Substitutions in a minibinder against an archaeal ChsH2 zinc ribbon protein

The target is the ChsH2 rubredoxin-like zinc ribbon domain-containing protein of a Candidatus Lokiarchaeota archaeon.

Target sequence: MTFIEKQTDPTAPTHWRGNMQADYFYSNGVAGDKLFKYIKNNDGFLATPCKKCNKVLFPPRMYCENCFEEIPEDQWIQVPATGTVRLFTIATINAHGEKMKEPKIMALINIDETDGALLGVINAKEWEKDYTDLKVKAIFKSKEEREGTLKDILYWNIIS

Starting binder sequence: DSSGSKLYVEFRSKKKGEPFVIEVDKDEDGLDILVKAIKEISDENFSEEQLEFLRFQLKEMLLS

Predicted complex (target, then binder):
Amino acid sequence: MTFIEKQTDPTAPTHWRGNMQADYFYSNGVAGDKLFKYIKNNDGFLATPCKKCNKVLFPPRMYCENCFEEIPEDQWIQVPATGTVRLFTIATINAHGEKMKEPKIMALINIDETDGALLGVINAKEWEKDYTDLKVKAIFKSKEEREGTLKDILYWNIIS
Amino acid sequence: DSSGSKLYVEFRSKKKGEPFVIEVDKDEDGLDILVKAIKEISDENFSEEQLEFLRFQLKEMLLS
């Protein structure tokens, strides 16, 4: 149901026609491979601090596109799989157009110690709760079940 | 899979104050609209690389 006009940003429809993303991250190869290999074996993430602009890039990158500085592999840092909810959505209709009995809470999570974010499913079922600014922690599959992808994260638990 | 299904997505953020509901098609165009909405509602200065990564996640979560 549209409560606000579909034009929420007058410039957005023409500026958001970007590249297909799935292969972009994978085609950079080394950075993606390192992150996913780390996730396969650890309950955490990697990030790359840029010494020039002082941003901590997430997802990690070999090169800071803002400063055009190479980020050597020995400068990569490990960060915890925790973060803060910046916004969330409550999905009440499934992929088949049917109303769900239990809502799915999806959130944009700013990853602690980084300037980046991930999307994740919050392990919660309250429809009327405000999840903004809650601290959350990623819960991963058992090591035996991990494939080395973001799907190794099952959901995010609220920790405060 | 079949296109033509719609998603009704309600975003909530303390910074914006009130819920924001958007109707999108369950396809690539809908993903672009959702990424834009996330950028606007979050009030974050995401780089294009970060936005493309978020789009990848949305595709995995919603269209898989």

All structures and outcomes here are computed predictions, not experimental measurements.

Step 1 applies E52D+L54H to the starting binder, the initial baseline. In its second helix, Glu52 grazes target Gln21 and Tyr24, while Leu54 packs against target Leu108 and Leu119. The variant is inferior by the score. No reliable pose emerges, possibly because polar histidine suits the two leucines poorly, although the substitutions are not tested separately.

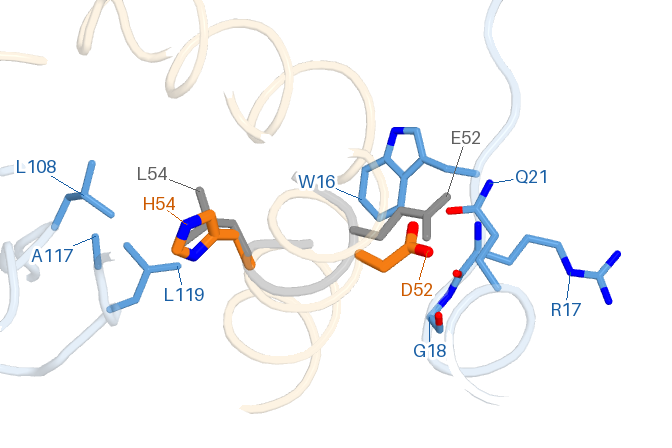
E52D+L54H near target Gln21, Leu108 and Leu119, with old side chains in gray, new ones in orange and target residues in blue. The close-ups each come from a single predicted structure, whose polar contacts are dashed; the text follows the consensus of the predictions, so the two can differ.

Step 2 tests E60Q in the same helix, where Glu60 forms a salt bridge with target Lys151. The score is essentially unchanged, and the baseline stays. The pose shifts and Gln60 finds no steady partner, suggesting that the bridge contributes little.

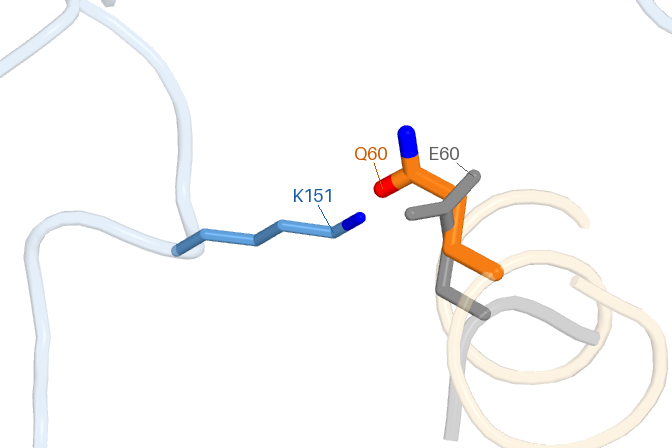
E60Q with target Lys151.

Step 3 introduces E40R at a first-helix position without steady target contact. By the score, the variant is comparable to the baseline and is not adopted. Arg40 also stays clear of the target. In a shifted pose, binder Gln50 gains a hydrogen bond to the target Phe58 backbone, while binder Glu10 loses one to target Ile90, changes that may offset each other.

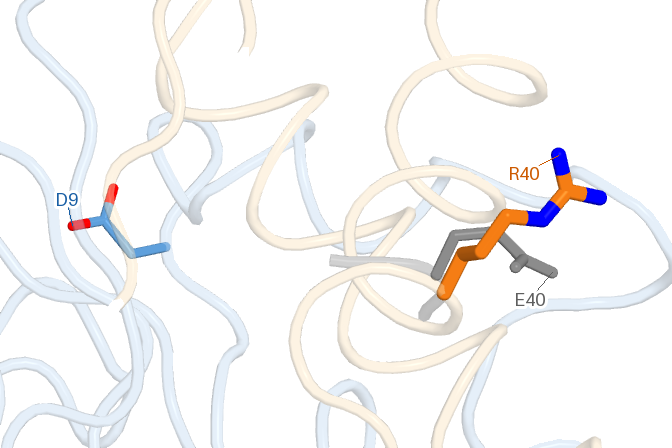
E40R with target Asp9.

Step 4 combines K36F+F53S. Lys36 in the first helix has no stable contact, whereas Phe53 in the second rests against target Pro59, Leu118 and Leu150. The score marks the pair as inferior. The complex cannot be modelled with confidence, most plausibly because small, polar serine leaves that hydrophobic patch uncovered.

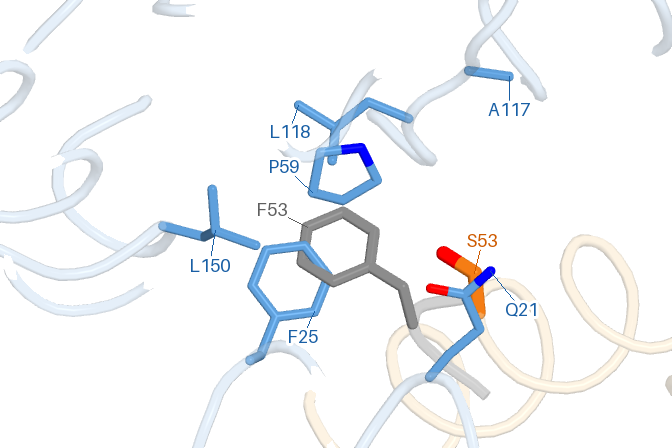
F53S with target Pro59, Leu118 and Leu150.

Step 5 makes E49S in the second helix. Glu49 hydrogen-bonds to target Tyr24 and packs against it, Arg61 and the like-charged Glu65. This variant is superior by the score and becomes the baseline. Ser49 keeps the Arg61 contact and hydrogen-bonds to Glu65 through both side chain and backbone. As the pose adjusts, binder Gln50 also bonds to the target Phe58 backbone. Relief of the repulsion between the glutamates probably explains the gain.

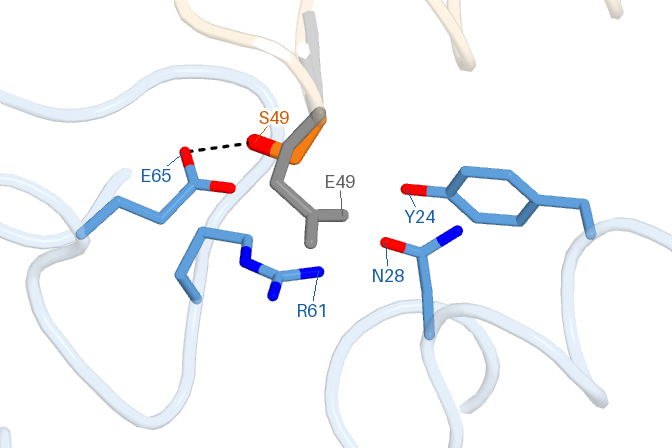
E49S with target Tyr24, Arg61 and Glu65.

Step 6 tries E44L+L54Q. Glu44, in the loop between the helices, forms a salt bridge with target Arg86, and Leu54 lies against target Leu108 and Leu119. The result is inferior by the score. Leu44 still touches Arg86 but cannot pair with its charge, and Gln54 exchanges the leucine packing for a hydrogen bond to the target Ala117 backbone. The pose moves, breaking the bridge from binder Lys14 to target Asp133. Lost hydrophobic contact at 54 is a likely cause, consistent with step 1.

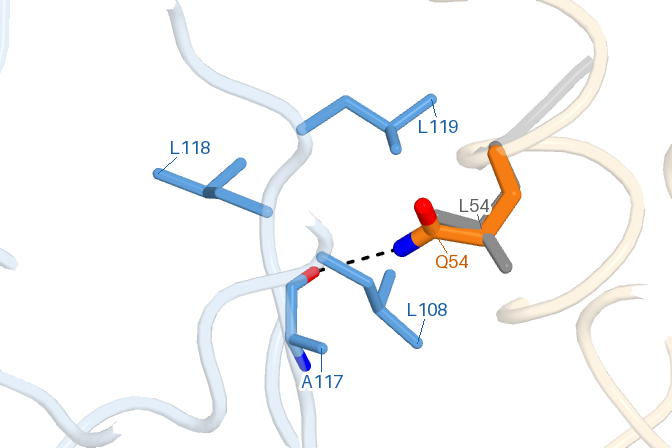
L54Q with target Leu108, Ala117 and Leu119.

Step 7 pairs E52D+F53R. Glu52 only brushes target Ser27, while Phe53 now contacts target Tyr24 as well as Pro59, Leu118 and Leu150. By the score, the variant is far inferior. It has no dependable pose. Placing a charge on a largely nonpolar surface is probably costly, though a contribution from Asp52 cannot be excluded.

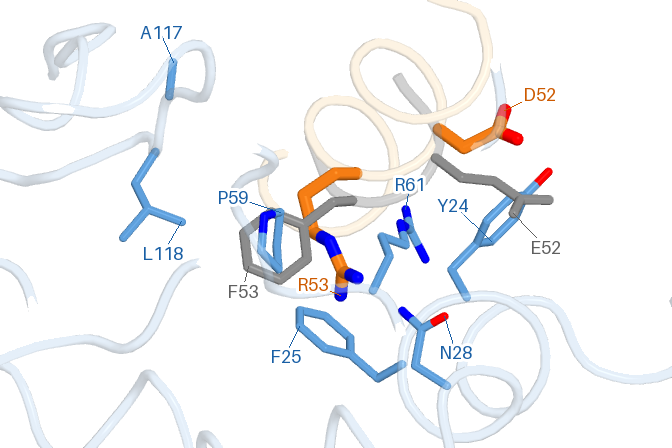
E52D+F53R near target Tyr24, Pro59 and Leu118.

Step 8 introduces R12Y+E44M. Arg12, on the binder's first strand, packs against target Phe88 and shares a backbone hydrogen bond with it, and Glu44 bridges to target Arg86. The combination proves superior by the score and is carried forward. Tyr12 preserves both Phe88 interactions, while Met44 spreads across target Arg86, Asn110, Gly116 and Ala117. The shifted pose also separates binder Lys15 from the like-charged Arg86. Broader packing and reduced repulsion may both help, but neither substitution can be credited alone.

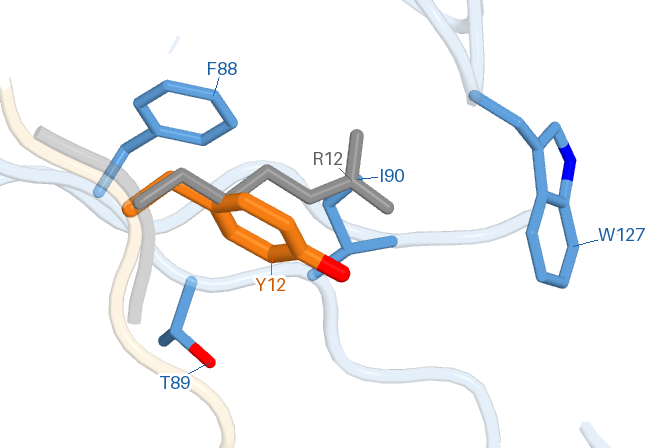
R12Y with target Phe88, Thr89 and Ile90.

Step 9 examines S49R, replacing the serine that hydrogen-bonds to target Arg61 and Glu65. The score shows no appreciable difference, so serine remains. Arg49 packs against both residues, losing the hydrogen bonds and bringing its charge near that of Arg61. This tolerance suggests that avoiding a negative charge matters more here than being small.

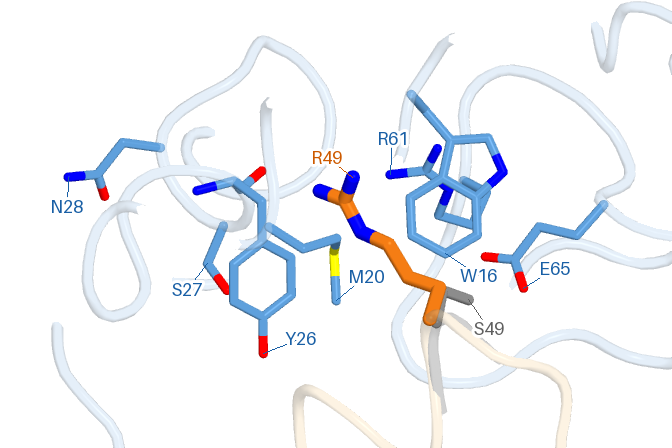
S49R with target Arg61 and Glu65.

Step 10 applies D43L+F46W+E48Q+F53V. Asp43 and Glu48 lightly touch target Arg86 and Glu65, respectively. Phe46, in the loop between the helices, lies on target Leu108 and Ala117, and Phe53 covers target Pro59, Leu118 and Leu150. The set is inferior by the score. Val53 reaches only Pro59, Trp46 keeps only Leu108, Leu43 has no steady contact and Gln48 remains marginal. Binder Ile38 also slips off Leu108. Thinner hydrophobic packing is the probable reason.

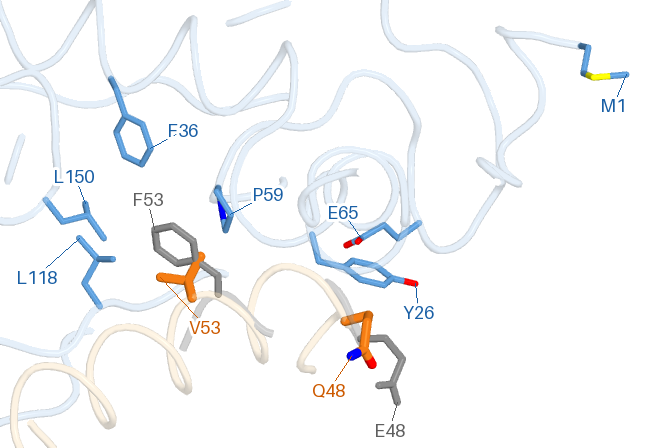
E48Q+F53V with target Pro59, Glu65, Leu118 and Leu150.

Step 11 tests S2H+V9L+E48P+K59R. Ser2 and Lys59 have no lasting target contact, while Val9 skims target Thr89 and Glu48 skims target Glu65. The score rates this variant superior, making it the baseline. The pose shifts, but all four positions remain peripheral, so the contacts do not explain the gain. Proline may stabilize the start of the second helix, and it also removes a negative charge near Glu65.

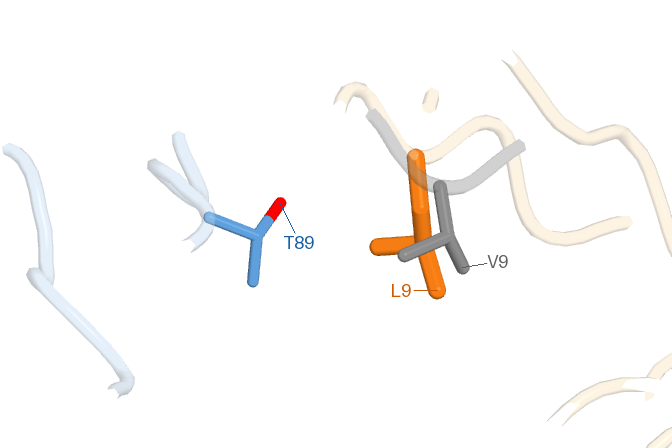
V9L with target Thr89.

Step 12 makes S5L+L54I. Ser5, near the binder's N-terminus, has no steady partner, and Leu54 contacts target Leu108 and Leu119. The pair is superior by the score, and both substitutions are kept. Leu5 stays off the target, while Ile54 meets the same two leucines in a shifted pose. Isoleucine preserves the hydrophobic character that histidine and glutamine lack and may fit more closely, but the contacts alone do not account for the improvement.

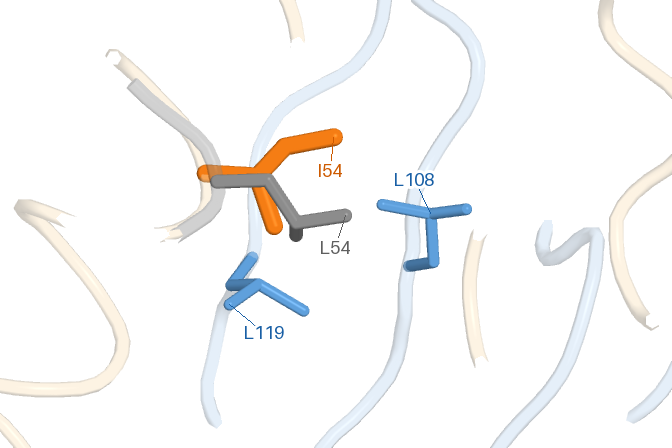
L54I with target Leu108 and Leu119.

Step 13 combines E10A+F11Y+F53P+E60G. On the first strand, Glu10 makes a backbone hydrogen bond to target Thr89, and Phe11 packs against target Leu87 and Thr89. Phe53 occupies its hydrophobic patch, and Glu60 pairs with target Lys151. The outcome is far inferior by the score. No convincing pose is found. Proline and glycine both tend to destabilize helices, and proline also removes the aromatic ring at 53, so damage to the second helix is a likely cause.

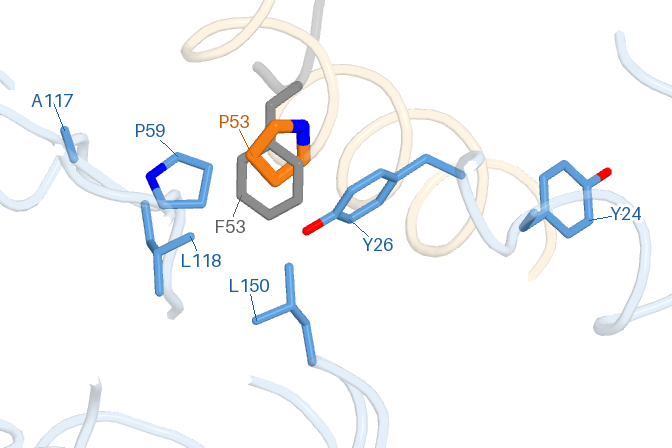
F53P with target Tyr24, Pro59, Leu118 and Leu150.

Step 14 tests I38G in the first helix, where Ile38 packs against target Leu108. By the score, this single substitution is far inferior to the baseline. The pose becomes uncertain. Glycine removes the side chain and favors helix poorly, so it may weaken both the interface and the binder's own fold.

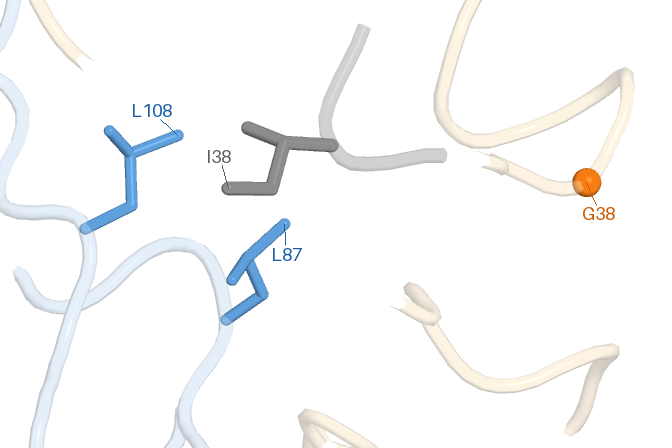
I38G laid onto the baseline's pose, with target Leu87 and Leu108.

Step 15 introduces E10K+S47A+F53W+F56N. Glu10 bonds through its backbone to target Thr89, and Ser47 hydrogen-bonds to target Glu65. Phe53 contacts target Tyr24, Pro59, Leu118 and Leu150, while Phe56 grazes target Gln21 and Leu150. The variant is level with the baseline by the score and is not retained. Lys10 keeps the backbone bond, Ala47 touches Glu65 without bonding, and Asn56 has no steady contact. Trp53 keeps Pro59 and Leu150 and trades the others for target Leu35 and Phe36, suggesting that another large aromatic can serve here.

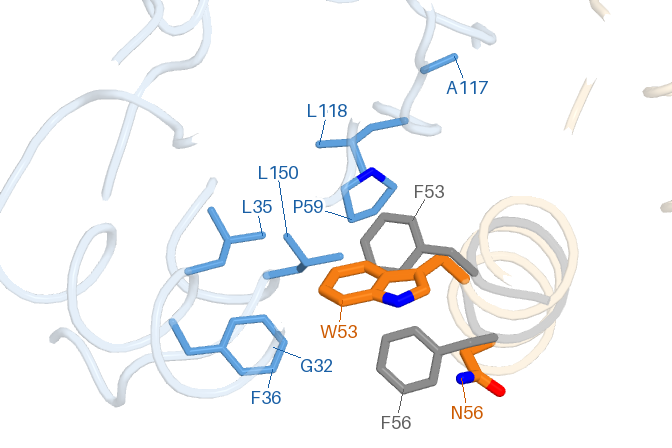
F53W+F56N with target Leu35, Phe36, Pro59 and Leu150.

Step 16 applies L5Q+Y12E+K14Q+Q57M. Leu5 is off the interface, Tyr12 pairs with target Phe88, and Lys14 forms a salt bridge with target Asp130 while touching Thr132 and Asp133. Gln57 packs against target Leu118, Leu119 and Leu150 and hydrogen-bonds to the Leu119 backbone. The score places the variant as far inferior. In a shifted pose, Gln5 brushes target His96 and Glu12 keeps the Phe88 contacts. Gln14 touches only Asp133, and Met57 retains the packing without the hydrogen bond. The lost polar interactions may be responsible, though their effects are not separated.

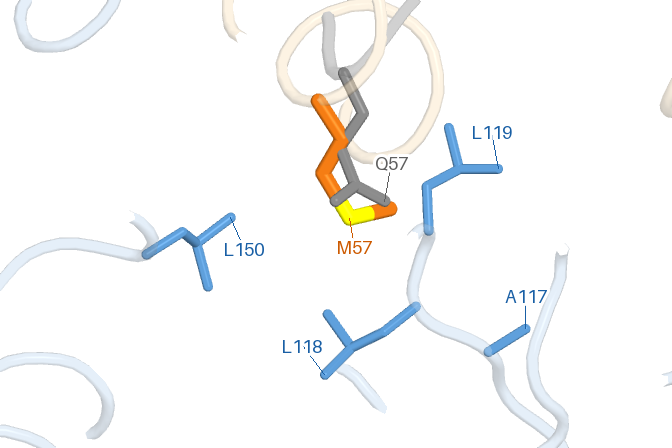
Q57M with target Leu118, Leu119 and Leu150.

The best design comes from step 12 and carries S2H+S5L+V9L+R12Y+E44M+E48P+E49S+L54I+K59R. It is far superior to the start by the score, and its interface is predicted with confidence.

Final binder sequence: DHSGLKLYLEFYSKKKGEPFVIEVDKDEDGLDILVKAIKEISDMNFSPSQLEFIRFQLREMLLS

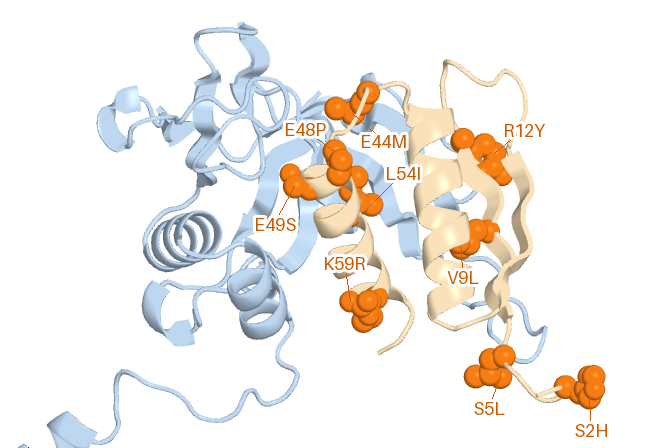
The final complex, with the target in pale blue, the binder in pale orange and side chains that differ from the start as orange spheres.

Against this target, the predictions favor a hydrophobic center: a large aromatic at binder position 53 against target Pro59 and Leu150, and aliphatic side chains at 38 and 54 against target Leu108 and Leu119. Binder Phe46, Leu58 and Met61 extend this surface, and Met44 covers its edge near target Arg86. Binder positions 10 and 12 hold target Thr89 and Phe88 through backbone bonds that survive varied side chains.

Among polar contacts, the predictions favor serine or arginine over glutamate at binder position 49, beside target Glu65. On weaker evidence, they support keeping binder Lys14 near target Asp130 and binder Gln57 bonded to the target Leu119 backbone, whereas the salt bridge from binder Glu60 appears dispensable. They disfavor glycine at 38 and, judging from combined substitutions, polar residues at 54 and small, charged or helix-breaking residues at 53.